Mutating a nanobody against a Pseudoalteromonas TIGR02444 family protein

The target is a TIGR02444 family protein from Pseudoalteromonas, possibly a single domain of it: MTSPNKTKTVDISAEGFWHFSCEEYAQNKYYSKGKQSFNLLELQNKFGKNVNICLLMLYLDKFQIKSNQEVLLKLIQTITHFDTTYLLPLRMLRKKLKSQYDDIELYKSIRSKLLDAELLMEKHQQSQLIVTLKNYSLTHNDLVDNLSFYLNFNEKLI

The starting binder is a 120-residue nanobody: QVQLQESGGGLVQPGGSLRLSCAASGSIDNVFAQGWYRQTPGNQRELVATIFGNVPILYADSLKGRFTISRENAENTVYLQMNSLKPEDTAIYYCKYIDLGEDDTLRDYWGQGTQVTVSS

The site is mostly helical. In the starting complex, the binder's CDR2 and framework lie against the target's His19 to Ala26, CDR1 reaches Tyr25, Lys108 and Arg111, and CDR3 meets Ala26, Asn28, Leu41, Lys95 and Lys98. Numbering runs sequentially along each chain and follows no antibody scheme.

All structures and binding effects here are computed predictions, with nothing measured in a laboratory. Each variant is made from the baseline, the best design so far, and compared with it. Mutations are always in the binder.

1. Asp103Gln, in CDR3, is predicted to bind about as well as the starting design. The aspartate only grazes the target's Asn45, and glutamine finds no steady partner, so removing this charge seems to cost little.

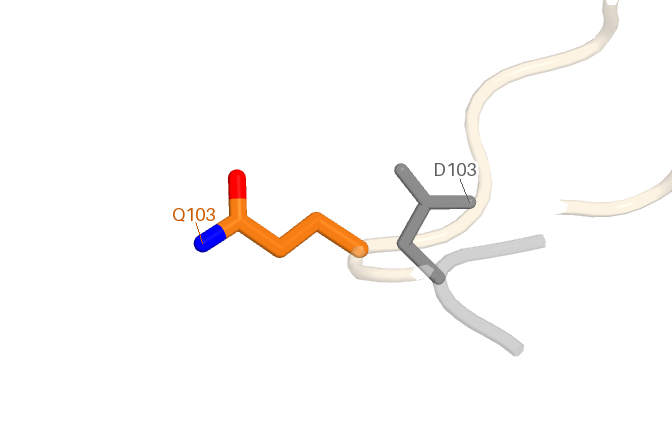
Asp103Gln, with no target residue near enough to draw; close-ups show the old side chain in gray, the new in orange and target residues in blue. Here and below, any dashes link polar atoms that lie close in one sampled model; the discussion ignores those that don't recur across predictions.

2. Ile98Glu, in CDR3, underperforms badly in silico. Isoleucine rests against the target's Ala26, whereas the variant cannot be placed with confidence. An alanine methyl offers nothing to compensate a carboxylate, so burying charge here is probably costly.

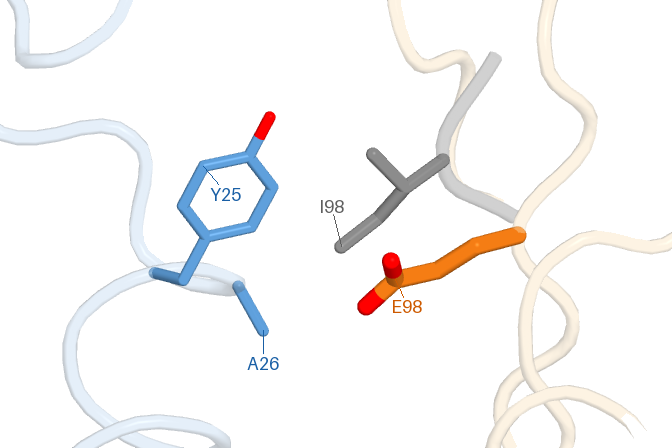
Ile98Glu with the target's Tyr25 and Ala26.

3. Phe32Leu in CDR1, with Ile57Thr in CDR2, is expected to hurt. In the baseline, Phe32 lies against the target's Tyr25 and Ile57 against its Cys22, but the variant's pose is uncertain. Both mutations reduce nonpolar surface, and either could be responsible.

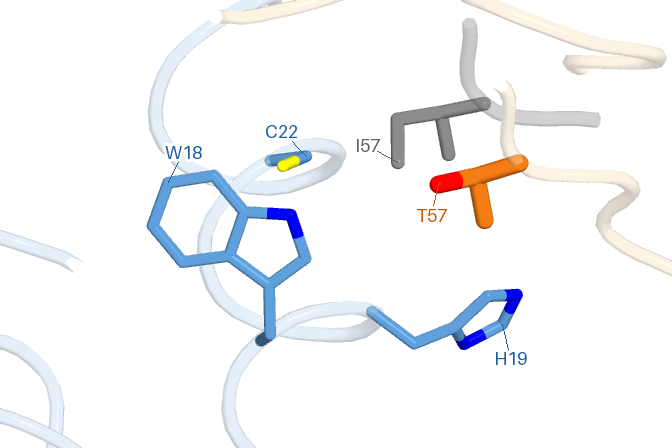
Ile57Thr with the target's Trp18, His19 and Cys22.

4. Ile98Thr makes the binder much less likely to bind, by the model, and no reliable pose emerges. Threonine keeps isoleucine's branching but is smaller and carries a hydroxyl. Together with the glutamate result, this suggests that the spot beside the target's Ala26 tolerates polarity poorly.

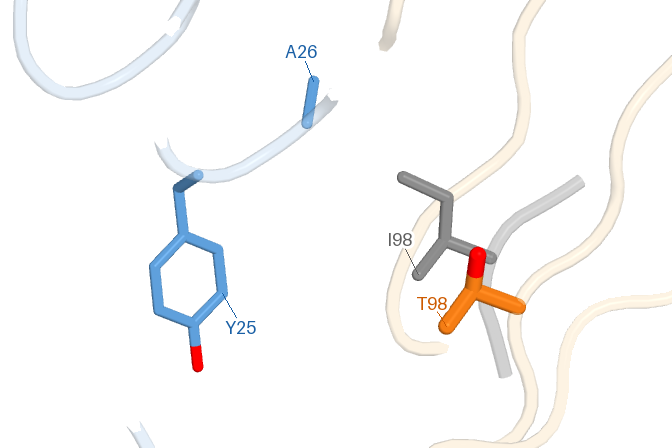
Ile98Thr with the target's Tyr25 and Ala26.

5. Leu100Gly and Leu106Phe, both in CDR3, are together predicted to bind far worse. Leu100 brushes the target's Leu41, Arg111 and Leu115, while Leu106 sits against Asn28 and Leu41 and hydrogen-bonds to Asn28 through its backbone. The variant has no dependable pose. Glycine may loosen the loop, or phenylalanine may crowd it.

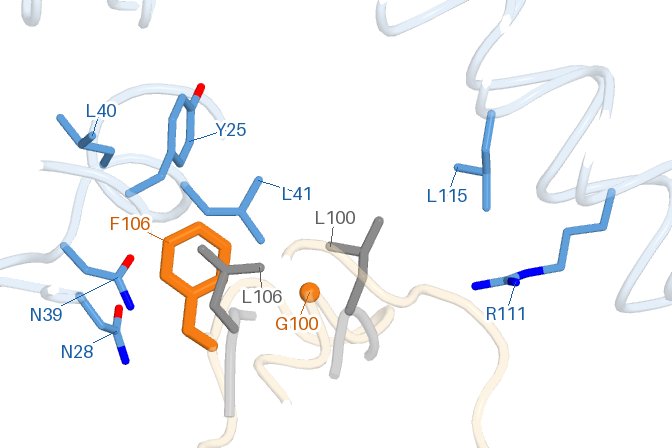
Leu100Gly and Leu106Phe with target residues including Asn28, Leu41, Arg111 and Leu115.

6. Asp103Glu outperforms the baseline in silico and replaces it. Glutamate keeps the charge on a longer arm, yet it too only skims the target's Asn45. Elsewhere, the binder's Asn30 loses its hold on the target's Arg111, and its Glu102 loses a salt bridge to Lys98. The contacts do not explain the gain.

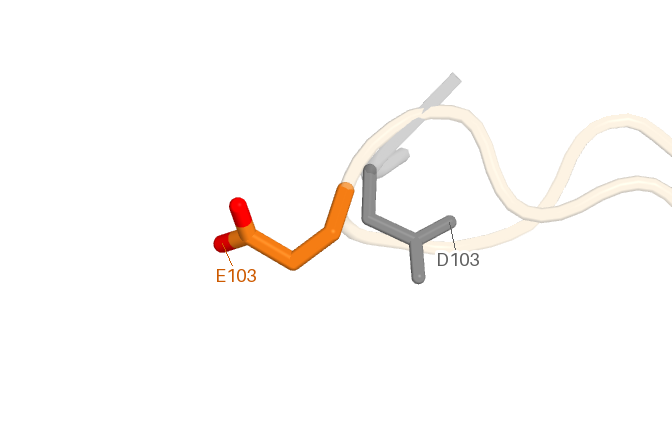
Asp103Glu, with no target residue close enough to show.

7. Phe52Leu and Leu58Tyr, both in CDR2, are expected to help, and both join the baseline. Phe52 covers the target's Cys22, Tyr25 and Ala26; leucine keeps Cys22 and reaches Leu119. Position 58 retains its backbone hydrogen bond to the target's His19. The binder's Phe32 gains contact with Leu115, and its Tyr59 trades a hydrogen bond to the Cys22 backbone for bonds to the His19 and Glu23 backbones. The binder may be settling more snugly, though neither mutation can be credited alone.

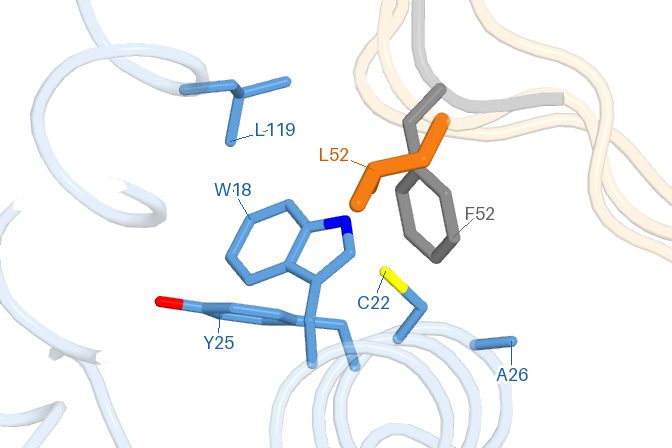
Phe52Leu with the target's Trp18, Cys22, Tyr25, Ala26 and Leu119.

8. With Leu52Asp and Leu100Phe, the binder is far less likely to bind, by the model. In the baseline, Leu52 contacts the target's Cys22 and Leu119, and Leu100 its Leu41. The variant's placement is unreliable. A charge in the first nonpolar patch is a plausible cause, but so is a bulky ring at the second.

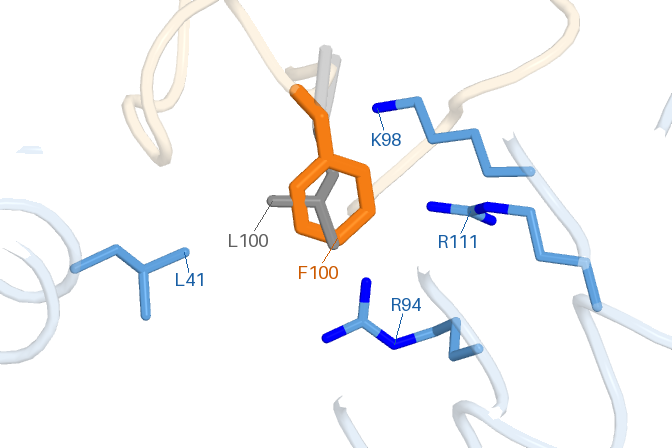
Leu100Phe, laid onto the earlier design's pose, with the target's Leu41, Arg94, Lys98 and Arg111.

9. Asn30Leu in CDR1, with Asp104Gly in CDR3, performs on a par with the baseline in silico and is not kept. Position 30 swaps hydrogen bonds to the target's Tyr107 and Arg111 for packing against Arg111, Ser112 and Leu115. Glycine gives up the aspartate's salt bridges to the target's Arg94 and Lys95, and other contacts shift around the interface. Gains may offset losses, or those bridges may be worth little.

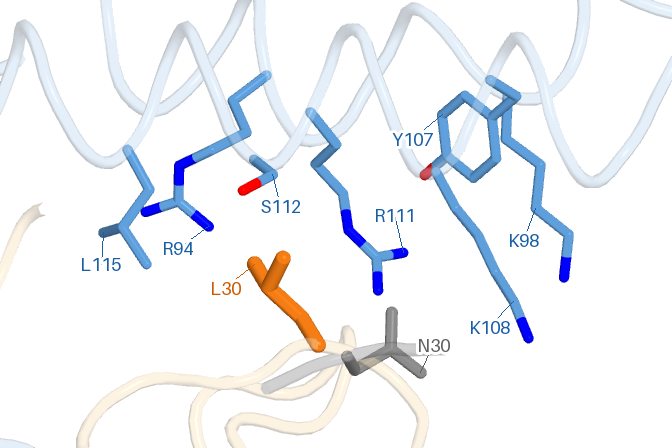
Asn30Leu with target residues including Tyr107, Arg111, Ser112 and Leu115.

10. Val31Ile in CDR1, with Pro56Ala in CDR2, is predicted to bind better, and this variant becomes the baseline. Position 31 loses a backbone hydrogen bond to the target's Arg111 and now lightly touches Leu115. Ala56 meets the target's Trp18, where proline has no steady contact, and the binder's neighboring Val55 gains packing against Asp116 and Leu119. Removing proline's rigid ring may let CDR2 lie closer, although the two mutations are not tested separately.

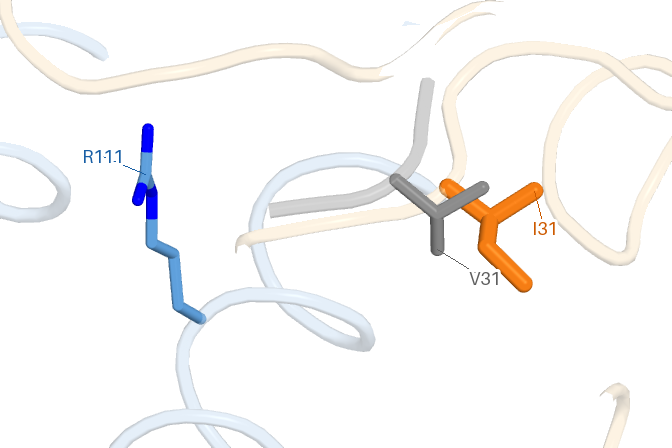
Val31Ile with the target's Arg111.

11. Tyr58Pro is expected to hurt severely. In the current baseline, the tyrosine spreads over the target's His19, Cys22 and Glu23 and hydrogen-bonds to Glu23. Proline retains only a glancing contact with His19. The loss of a broad ring and its hydrogen bond probably matters, and proline may also distort the backbone.

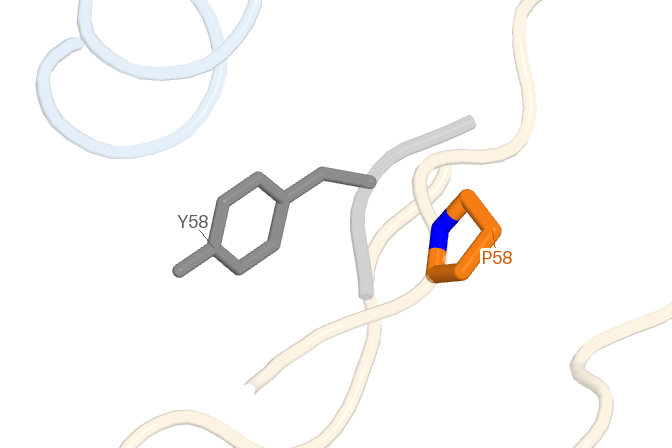
Tyr58Pro, with the old binder laid onto the new pose and no target residue near enough to draw.

12. Asn54Gly, in CDR2, leaves predicted binding about the same, so the baseline stands. The asparagine side chain hydrogen-bonds to the target's Ser112 and Asp116, while glycine keeps only the backbone bond to Asp116. Side-chain bonds like these may do little more than replace bonds to water.

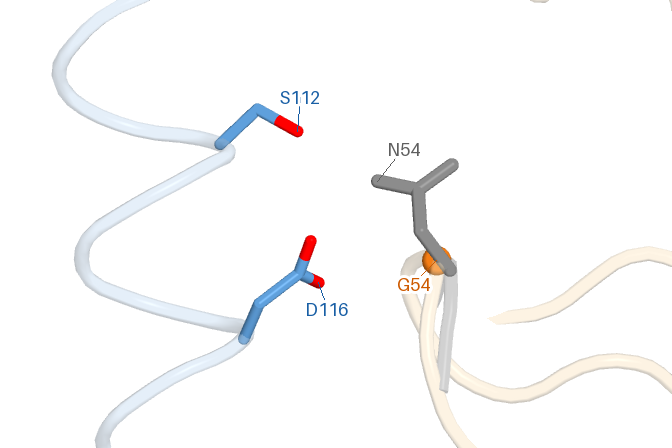
Asn54Gly with the target's Ser112 and Asp116.

13. Asp29Gly in CDR1, with Thr50Ser in CDR2, is expected neither to help nor to hurt, and is set aside. Position 29 is at the fringe of the target's Lys108 and Arg111 with either residue. Serine, lacking threonine's methyl, makes lighter contact with the target's Ala26, apparently at little cost.

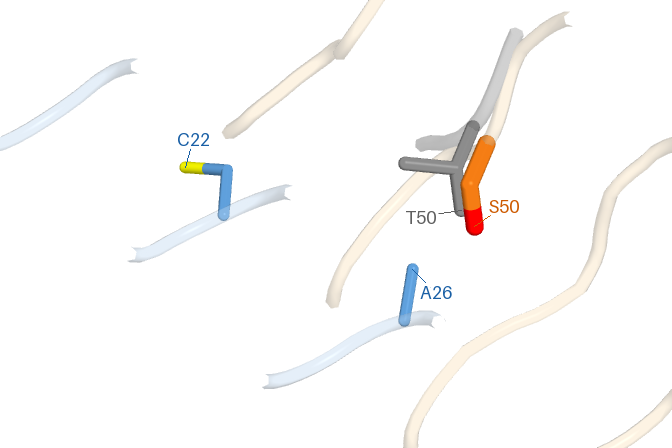
Thr50Ser with the target's Cys22 and Ala26.

14. Val55Ile is about as likely to bind as the baseline, by the model, and is not adopted. Both side chains lie against the target's Asp116, Leu119 and Leu120, so the extra carbon finds no new partner.

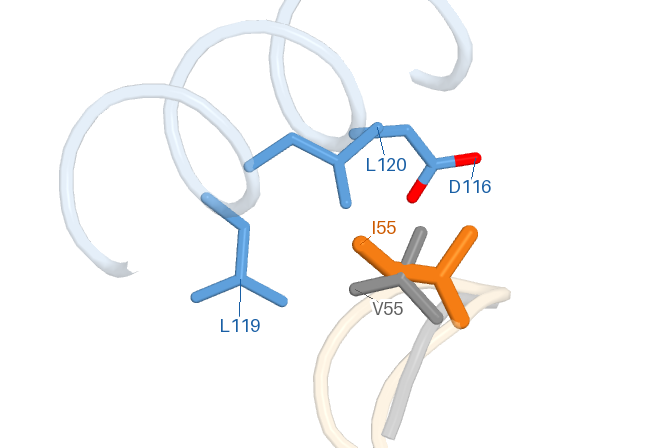
Val55Ile with the target's Asp116, Leu119 and Leu120.

15. Val55Met also matches the baseline in silico, and valine stays. Methionine covers the same target residues, Asp116, Leu119 and Leu120, with some contacts gained and lost elsewhere. This patch seems to accept nonpolar side chains of several shapes without rewarding size.

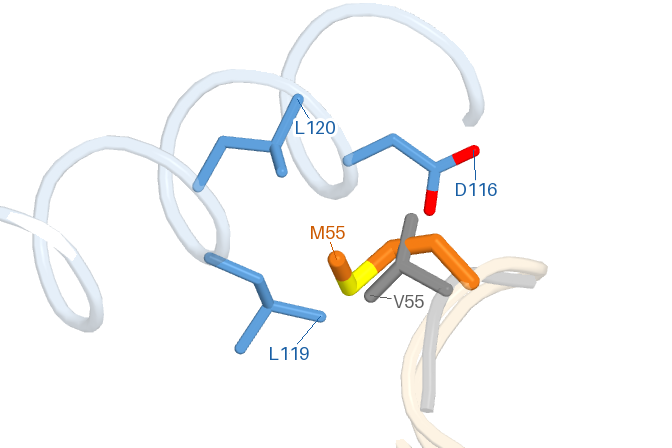
Val55Met with the target's Asp116, Leu119 and Leu120.

16. Leu106His is predicted to bind worse. Histidine still lies against the target's Asn28 and Leu41 and even adds a hydrogen bond to Asn28, while the binder's Leu100 loses contact with Leu115. A ring may fit this space less well than leucine, which would also be consistent with the earlier phenylalanine variant. An extra hydrogen bond does not guarantee a better design.

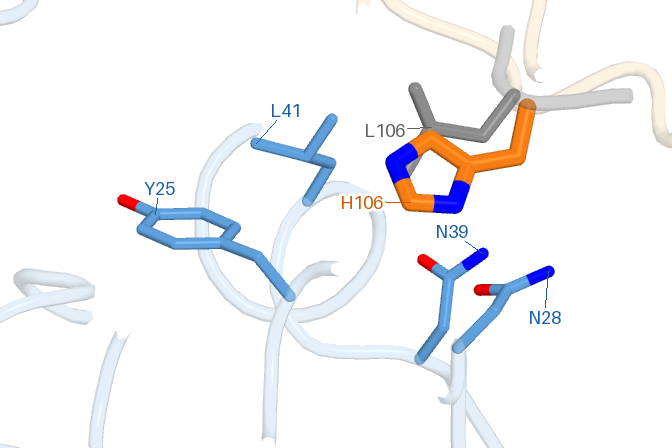
Leu106His with the target's Tyr25, Asn28, Asn39 and Leu41.

17. Asp29Ser with Ile98Val makes no clear difference in silico, and neither is carried forward. Ser29 remains peripheral, near the target's Lys108, and Val98 touches its Ala26 more lightly than isoleucine does. Valine is close to threonine in shape, so their contrast suggests that polarity matters more than size at position 98, though the surrounding sequence also differs.

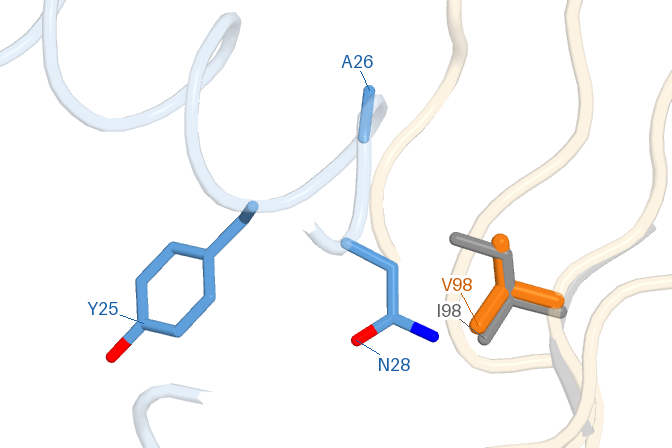
Ile98Val with the target's Tyr25, Ala26 and Asn28.

18. Gln34Met in CDR1, with Arg107Glu in CDR3, is predicted to bind much as the baseline does and is not retained. Neither position has a steady target contact before or after, which probably explains why even a charge reversal goes unnoticed.

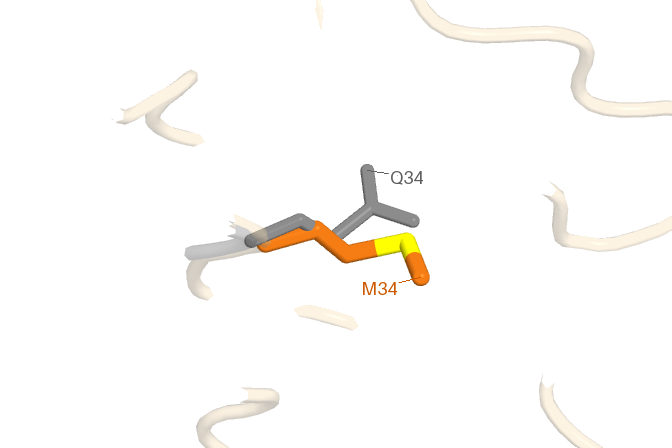
Gln34Met, with no target residue close enough to show.

The best design is variant 10, which carries Val31Ile, Phe52Leu, Pro56Ala, Leu58Tyr and Asp103Glu. It is predicted to bind far better than the start, and its interface is modelled with confidence.

Its sequence is: QVQLQESGGGLVQPGGSLRLSCAASGSIDNIFAQGWYRQTPGNQRELVATILGNVAIYYADSLKGRFTISRENAENTVYLQMNSLKPEDTAIYYCKYIDLGEEDTLRDYWGQGTQVTVSS

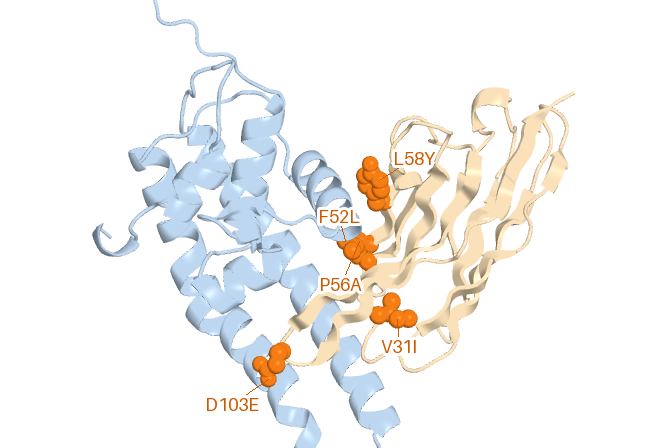
The final complex, with the target in pale blue, the binder in pale orange and side chains that differ from the start as orange spheres.

For this target, the predictions favor close, largely nonpolar coverage of the helix running from Trp18 to Ala26. The clearest preferences in the binder are isoleucine or valine at 98 against the target's Ala26, tyrosine at 58 across His19, Cys22 and Glu23, and leucine at 106 beside Asn28 and Leu41. Paired mutations give weaker support for keeping Phe32, Leu52, Ile57 and Leu100, and for combining Ile31 with Ala56. Position 55 accepts valine, isoleucine or methionine, and glutamate is favored at 103 for reasons the contacts do not reveal.

Polar contacts are less decisive in the model: the binder's Asn54 can lose its side-chain hydrogen bonds, and its Asp104 can lose its salt bridges when paired with Asn30Leu, without a net change. The predictions argue against polar or charged side chains at 98, proline at 58 and histidine at 106, and advise caution with charge at 52 or with replacing the leucines at 100 and 106.